# Mutational analysis of a minibinder against the COR domain of cyclic GMP-binding protein C

The target was the COR domain of cyclic GMP-binding protein C from *Dictyostelium discoideum*.

Target sequence: PSSFFTLEEALIEVKKKRIPPVMMWQEYINLANICNLKDSVQIQRATEFLHNIGSIVYFNDLNSSTVGKMVILDQQWIINCMSSLITSKLLINNCNGIVRQSDLELVWKAPTYPEHLHPALLSIMQAFEICRSLSPSDLVRPEEVNEKEVMGDRNLVPNLLSDNTNIVAQWDDFIDPDTILLNRQYHLPFLPEKFFGKLIIHLMNFTKVESCQKRAVIL

Starting minibinder sequence: SIELPDVRIVDPNLPVDVPSVRVAAESLALLPPSDGEDFDVIAIWARVDRDGKVKPRLVIAGNVDDVLAEVRRRVN

A model of the two together, with the target as the first chain:
């Protein structure tokens, strides 16, 4: 429909002048109304169309977070956001894959990535499965849980984990000679880059993870 | 030609199988490995407790030679 392309042209003009290149949802709806898209079904269809052709980035499936209320006008902007996080090892004091929300000020800087957007950007990174919010008990011994910490103060970014397997030496099941160990192996022509990081994130949804490194996990 | 360490599988439906690993590995395993060439491994070690329950304890990934070297070091 021609109204979808009218909206696209309007968004291109906004993109040219705006840093950061984002629109909050109400502003986006107001613009869509000016473009003769006044029905919520029409706006949803136009948004999906523009997302699918690459004109905008929109995350419909996030709950009531600010992510679902924001329209990103520049794909490269969000790609650069992700790249900054996953390559930030030296900026965050060698955090062993754990990034605190306060550390994001070192990674994402105004005016391009202003601080008030950092929670939304982090939610988007979680939707990309490049990081995961940690509960106070995640990756912490039960006796060392910080009762003052809340969910999301720490975030696991697997790309920032150590690329060695020295946590395997901490696995103590071989100490007892009566221990029976079973092994299962999946032989692959190659292991895709970043596969293990996504695996760690998914494992944490199903079971307790005691510790992890870039290519090793203790459960 | 690399012999794997002895593995005892108590039950073909063992909970050693972590669904995310299995789905990903099965997708990749549709590409047969070349004979005699390097390949990658995702390896899971599980402990059998006194009740006979299987508990996955370690998942590691890497080149087959590196993974097997790590296993041998811990056995010896």
């Amino acid at each position: 429909p021609s109204s979808f392309f009218t909206l696209e042209e309007a968004l291109i003009e906004v993109k040219k002048k705006r840093i950061p290149p984002v629109m909050m949802w109400q502003e986006y709806i107001n613009l869509a109304n000016i473009c003769n898209l006044k029905d919520s079904v029409q706006i949803q269809r136009a948004t999906e169309f523009l997302h699918n052709i690459g004109s905008i980035v929109y995350f419909n499936d996030l709950n009531s977070s600010t992510v679902g209320k924001m329209v990103i006008l520049d794909q490269q902007w969000i790609i650069n956001c992700m790249s900054s996080l996953i390559t930030s090892k030296l900026l965050i004091n060698n955090c062993n894959g754990i990034v605190r929300q306060s550390d994001l000020e070192l990674v994402w800087k105004a005016p391009t990535y202003p601080e008030h957007l950092h929670p939304a950007l982090l939610s988007i990174m979680q939707a990309f499965e490049i990081c995961r919010s940690l509960s106070p008990s995640d990756l912490v011994r039960p006796e060392e849980v910080n009762e003052k910490e809340v969910m999301g103060d720490r975030n696991l970014v697997p790309n920032l984990l150590s690329d060695n397997t020295n946590i395997v030496a901490q696995w103590d099941d071989f100490i007892d000679p009566d221990t029976i160990l079973l092994n299962r192996q999946y032989h692959l022509p190659f292991l895709p880059e970043k596969f293990f990081g996504k695996l760690i994130i998914h494992l944490m949804n199903f079971t307790k993870v005691e510790s992890c490194q870039k290519r090793a996990v203790i459960l | 030609s690399i012999e794997l360490p002895d593995v005892r599988i108590v039950d073909p439906n063992l909970p050693v199988d972590v669904p995310s690993v299995r789905v990903a590995a099965e997708s990749l395993a549709l590409l047969p490995p070349s004979d005699g060439e390097d390949f990658d491994v995702i390896a899971i070690w599980a402990r059998v407790d006194r009740d006979g329950k299987v508990k996955p304890r370690l998942v590691i990934a890497g080149n087959v030679d590196d993974v097997l070297a790590e296993v041998r070091r811990r056995v010896n």

All structures and binding outcomes described here were predicted from modeled interfaces, and none was measured.

## 1. V41L

The first mutation, V41L, lengthened a side chain in the binder's second strand. V41 had no assignable contacts, because the starting design could not be placed reliably on the target. The mutation was predicted to leave binding about the same. The mutant's placement was also uncertain, so the starting design remained the running best.

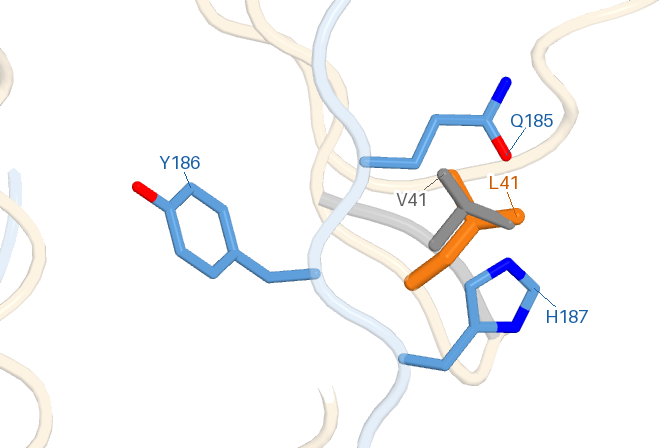
V41L near target Q185, Y186 and H187, with the old side chain in gray, the new one in orange and target residues in blue. Throughout, dashed lines are the polar contacts of just the one model drawn; the text goes by what most predictions agree on, which may be fewer bonds.

## 2. D40E

D40E added a methylene group to the neighboring acidic residue, whose contacts were likewise undefined. This mutant was expected to be a far stronger binder and became the running best. In the now well-defined complex, E40 formed a backbone hydrogen bond with target L188 and rested against target F190 and L191. The longer side chain may have helped this marginal design settle against the target loop, although the backbone bond itself did not require glutamate.

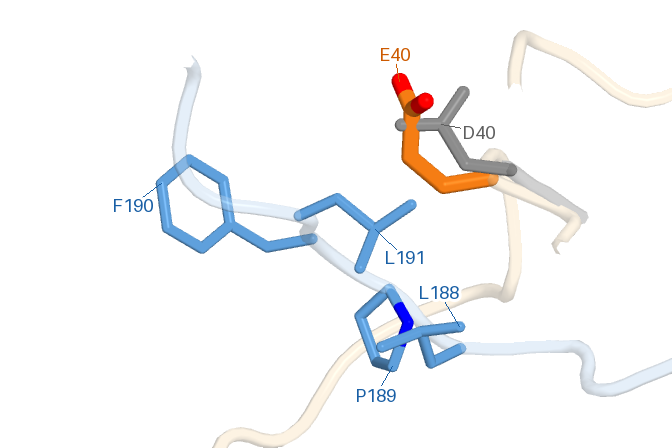
D40E beside target L188, P189, F190 and L191.

## 3. W45M

Farther along the second strand, W45M replaced a tryptophan that lay against target W171 and N183. Little change in binding was predicted, and the mutation was not kept. M45 retained the W171 contact, while the binder's N-terminal segment traded contacts at target Y186 and H187 for others at P192, F195 and K198. A flexible hydrophobic side chain apparently sufficed in place of the ring.

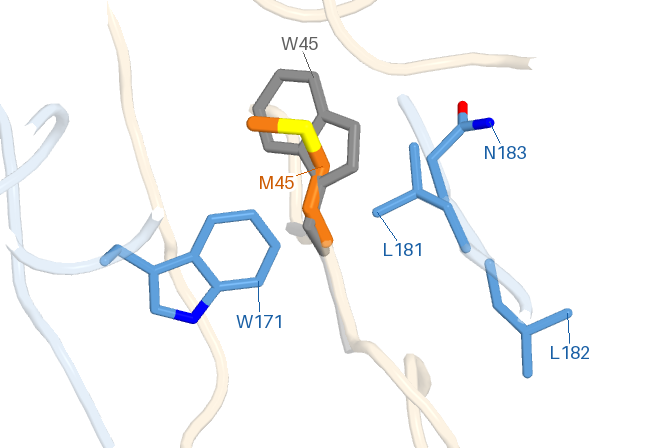
W45M with target W171, L181, L182 and N183.

## 4. R47N

R47N shortened a second-strand arginine that hydrogen-bonded to the backbone of target W171 and touched both W171 and I175. The mutation was predicted to diminish binding greatly and was discarded. N47 bonded instead to target T179 and the F174 backbone, the binder shifted, and binder R8 lost its backbone pairing with target H187. At this stage, the long arginine may have helped anchor an easily displaced binder.

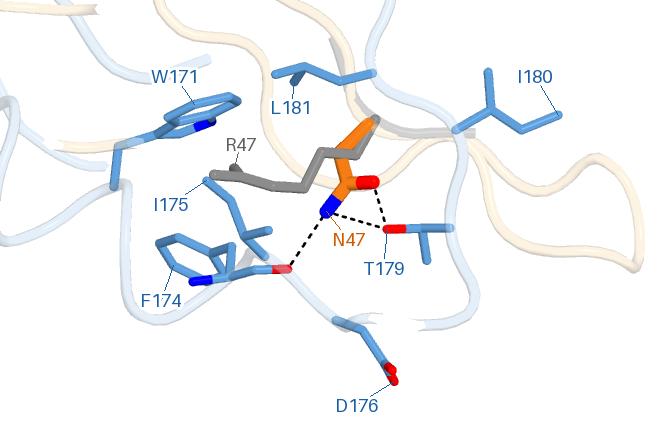
R47N among target W171, F174, I175 and T179.

## 5. R8Y

In the first strand, R8Y replaced an arginine that met target H187 through backbone pairing, a further hydrogen bond and close packing. A far weaker binder was expected, so R8 stayed. The mutant could not be docked with confidence. A rigid aromatic ring may have fitted poorly beside H187, though no dependable contacts were available to confirm this.

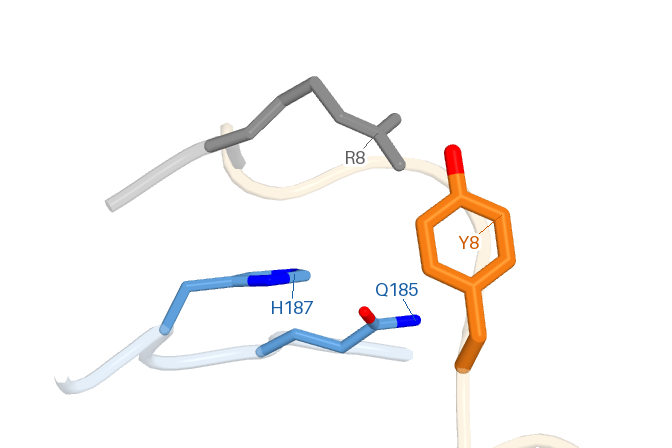
R8Y near target Q185 and H187, with the old binder superimposed on the new pose.

## 6. V10H

V10H altered a first-strand valine that paired with the backbone of target Q185 and lay against Q185 and H187. It was predicted to diminish binding and was set aside. H10 made no consistent target contact, and the binder moved, losing the bond between its R8 and target H187. Valine favors strand geometry, which plausibly mattered while the surrounding interface offered limited support.

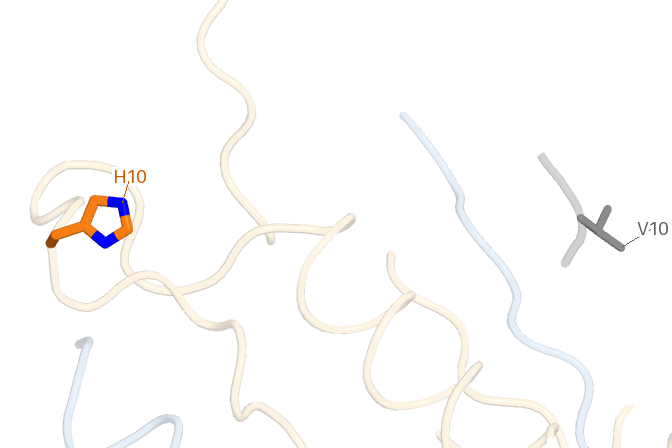
V10H, with the old binder overlaid on the new pose and no target residue near enough to be drawn.

## 7. I44E

I44E introduced a charge into the second strand, where the isoleucine backbone hydrogen-bonded to target N183 and R184. This mutant was expected to be a much weaker binder and was not carried forward. No reliable binding arrangement emerged. Pairing the strands may have required partly burying the carboxylate, which is energetically costly.

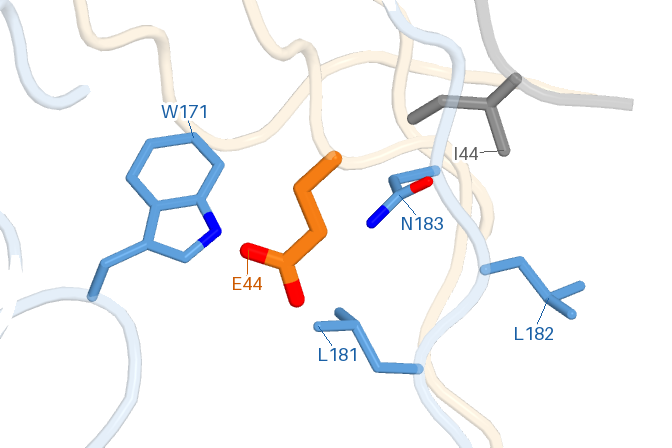
I44E with target W171, L181, L182 and N183, the old binder being superimposed on the new pose.

## 8. A25E

In the first helix, A25E replaced an alanine that only grazed target Y186. The mutation was predicted to boost binding slightly and joined D40E in the running best. E25 formed a salt bridge with target R184 and both hydrogen-bonded to and leaned on Y186. Glutamate seemed to supply the reach and charge this site suited, with the benefit perhaps tempered by losses elsewhere, including a hydrogen bond from binder S27 to target H202.

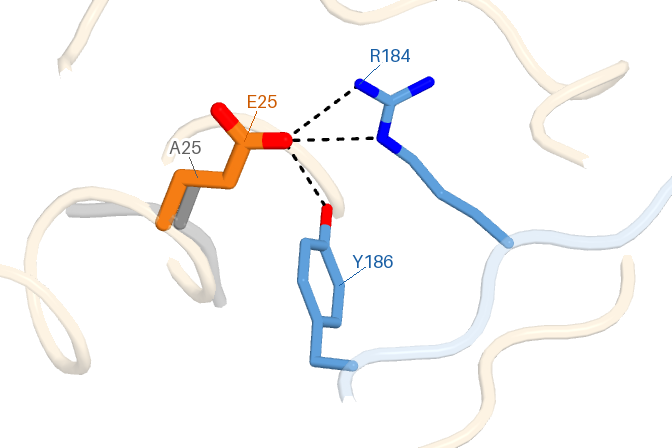
A25E beside target R184 and Y186.

## 9. A24I+D38P

A24I+D38P changed a first-helix alanine in marginal contact with target L199 and a loop aspartate lying against target H187 and L188. The double mutant was expected to be a stronger binder and became the running best. I24 nestled against target Y186 and L199, P38 kept the aspartate's partners, and binder I44 gained contact with target R184. Better hydrophobic filling and a stiffer loop were both plausible causes, but neither mutation was tested alone.

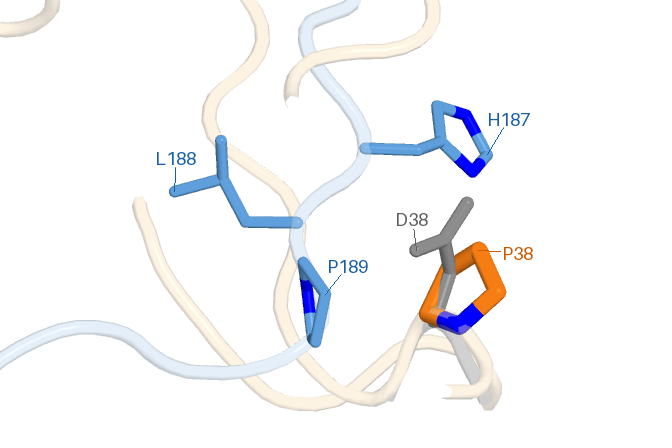
D38P next to target H187, L188 and P189.

## 10. P56F

P56F replaced a loop proline, just before the third strand, that brushed target L219. Binding was predicted to diminish sharply, and the proline was retained. The mutant had no trustworthy placement on the target. Proline may have shaped the entry into the strand, or phenylalanine may simply have been too bulky.

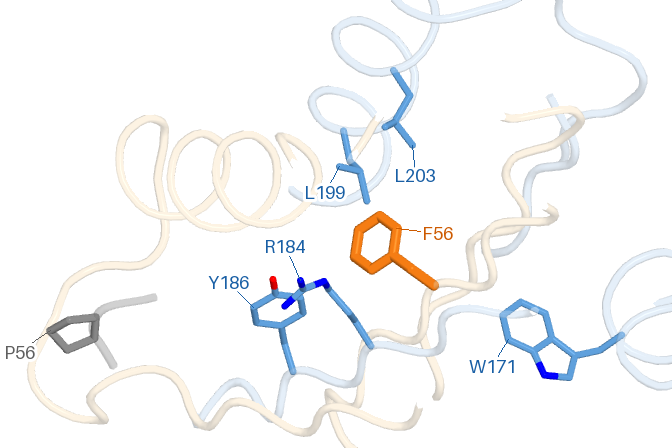
P56F with target W171, R184, Y186, L199 and L203, the old binder being overlaid on the new pose.

## 11. F39R

F39R exchanged an aromatic residue for a charged one at a second-strand position whose only contact was a backbone hydrogen bond with target L188. Predicted binding was essentially unchanged, and the running best stood. R39 made the same bond, suggesting that this position contributed mainly through its backbone.

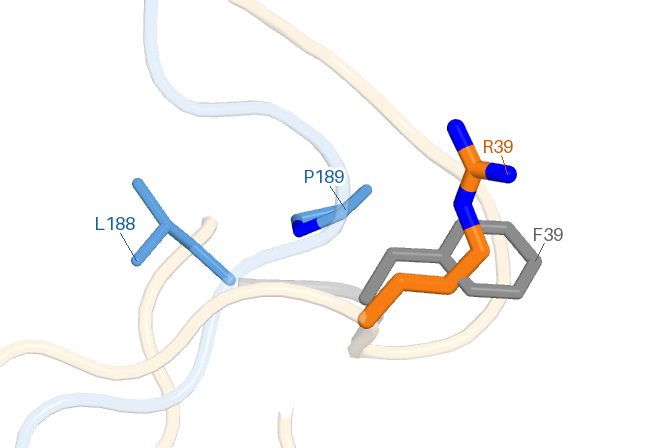
F39R beside target L188 and P189.

## 12. S27L+V75L

S27L+V75L altered a first-helix serine touching target F195 and a C-terminal valine with no persistent target contact. The mutant was expected to be neither a stronger nor a weaker binder and was not adopted. L27 spread across target F195, K198, L199 and H202, whereas L75 remained disengaged. Binder V23 lost its contact with H202, so the leucine may have redistributed packing along the target helix more than it improved it.

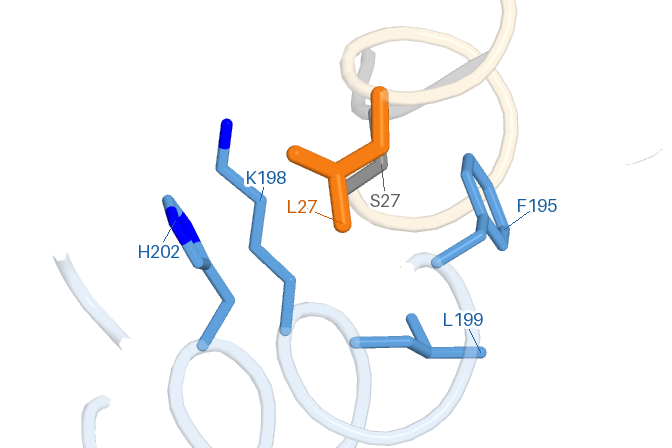
S27L against target F195, K198, L199 and H202.

## 13. R47F

R47F revisited the second-strand arginine, which in the current running best touched only target T179. No appreciable change in binding was predicted, and R47 was kept. F47 also lay against T179, although binder W45 lost contact with target W171. With its earlier hydrogen bond to W171 already absent, the arginine appeared to have become replaceable.

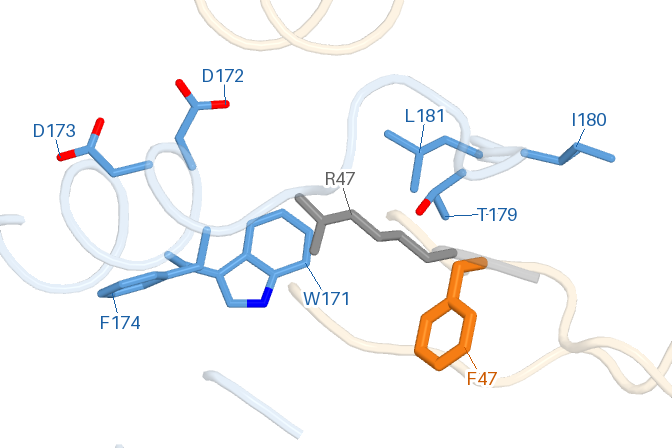
R47F among target W171, D172, F174 and T179.

## 14. S27L+E40D

S27L+E40D changed the serine beside target F195 and reverted the glutamate that paired with target L188 and touched F190 and L191. The pair was predicted to have little effect on binding and was not carried forward. L27 again covered the target helix, while D40 preserved the glutamate's contacts and added a hydrogen bond to the L191 backbone. The mutations at binder positions 24, 25 and 38 may have made the longer acid unnecessary, though compensation by L27 could not be excluded.

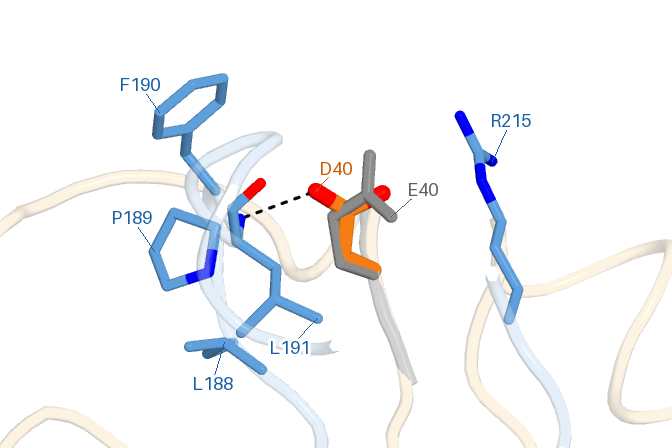
E40D with target L188, F190, L191 and R215.

## 15. V10H

V10H was applied again, now to a running best that included A24I+A25E+D38P. As before, V10 paired with the backbone of target Q185 and touched Q185 and H187. The mutant was expected to bind about equally well, and valine was retained. H10 preserved all of those interactions, in contrast to mutant 6. The reinforced interface probably held the first strand in place despite the less favorable side chain.

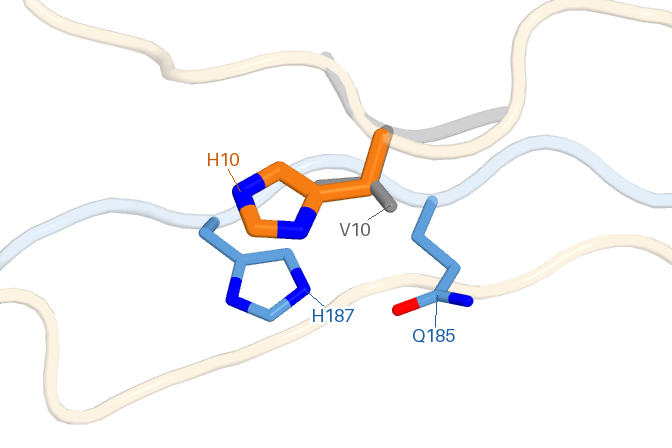
V10H beside target Q185 and H187.

## 16. V21K

V21K placed lysine at a first-helix position where valine rested on target R184. A weaker binder was expected, and the mutation was rejected. K21 still touched R184 but brought a positive charge close to it, and binder L14 lost its interactions with target L182 and R184. Repulsion was the likely cause, consistent with the slight predicted benefit of an acid one helical turn away at binder position 25.

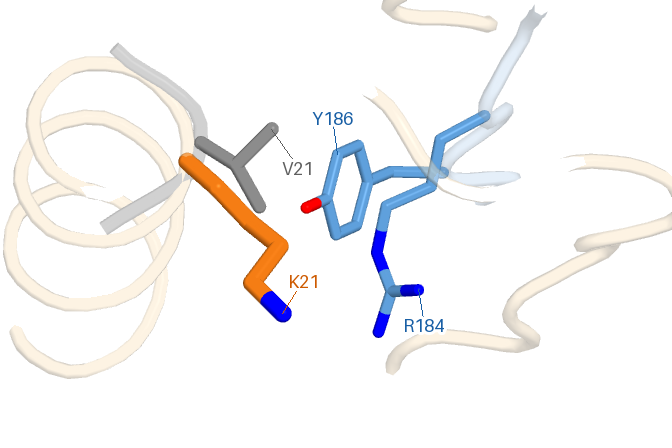
V21K near target R184 and Y186.

## 17. I44A+R47N

I44A+R47N shortened two second-strand residues. I44 had made backbone hydrogen bonds to target N183 and R184 and leaned on R184, while R47 had touched target T179. Binding was predicted to stay about level, leaving the running best unchanged. A44 gave up the packing but kept both bonds, and N47 hydrogen-bonded to target T179 and the D176 backbone. Although the mutations were combined, the result suggested that the I44E penalty reflected charge more than loss of bulk, and that the R47N penalty depended on context. The sturdier background may have cushioned both positions.

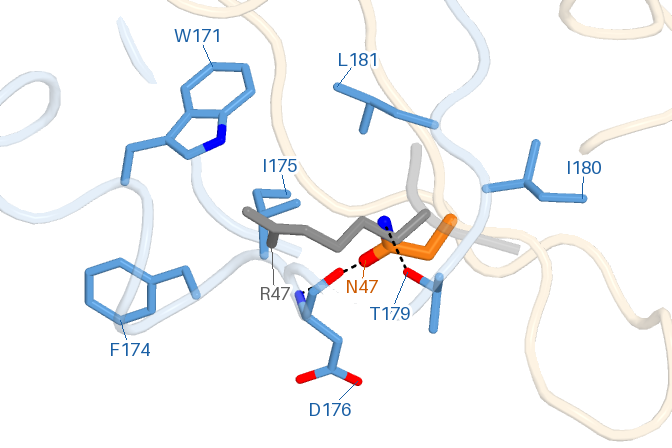
R47N with target W171, F174, D176 and T179.

## The best design and the target's preferences

The best design overall was mutant 9, which carried A24I+A25E+D38P+D40E. Its interface was modeled with confidence, and it was expected to be a far stronger binder than the starting design.

Final sequence: SIELPDVRIVDPNLPVDVPSVRVIEESLALLPPSDGEPFEVIAIWARVDRDGKVKPRLVIAGNVDDVLAEVRRRVN

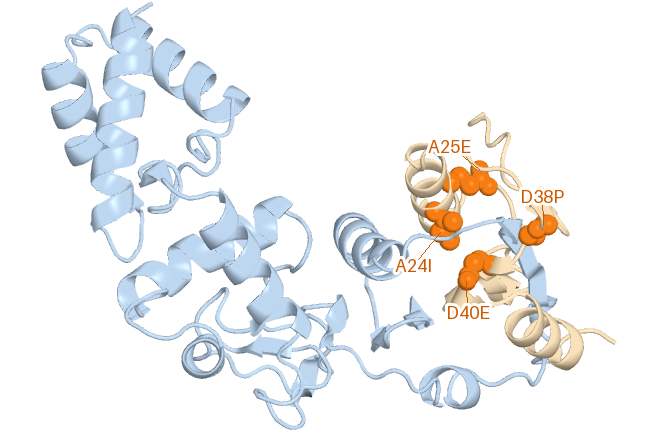
The final complex, with the target in pale blue, the binder in pale orange and side chains that differ from the start as orange spheres.

The predictions favored a binder built on backbone pairing with the target's strands. Binder R8 and V10 paired with target H187 and Q185, the second strand from F39 to V48 ran along target L188 to I180, and binder R57, V59 and A61 paired with target L219, V217 and R215. Hydrophobic side chains completed the interface: binder V23 met target H202, L203 and F206, binder L28, L31 and I42 gathered around target F195, and binder W45 and L58 covered target W171.

Around target R184 and Y186, the predictions favored an uncharged, nonpolar residue at binder position 21 and an acid at 25, along with isoleucine at 24 in combination with proline at 38. Position 39 tolerated a very different side chain, position 45 accepted methionine, and extra bulk at 27 brought no evident gain. Glutamate at 40, valine at 10 and arginine at 47 mattered in the earlier backgrounds but appeared replaceable once the interface was reinforced.

The changes to avoid, according to the predictions, were a positive charge beside target R184, an acid at binder position 44, and the aromatic replacements tried for binder R8 and P56, although each was examined in only one background.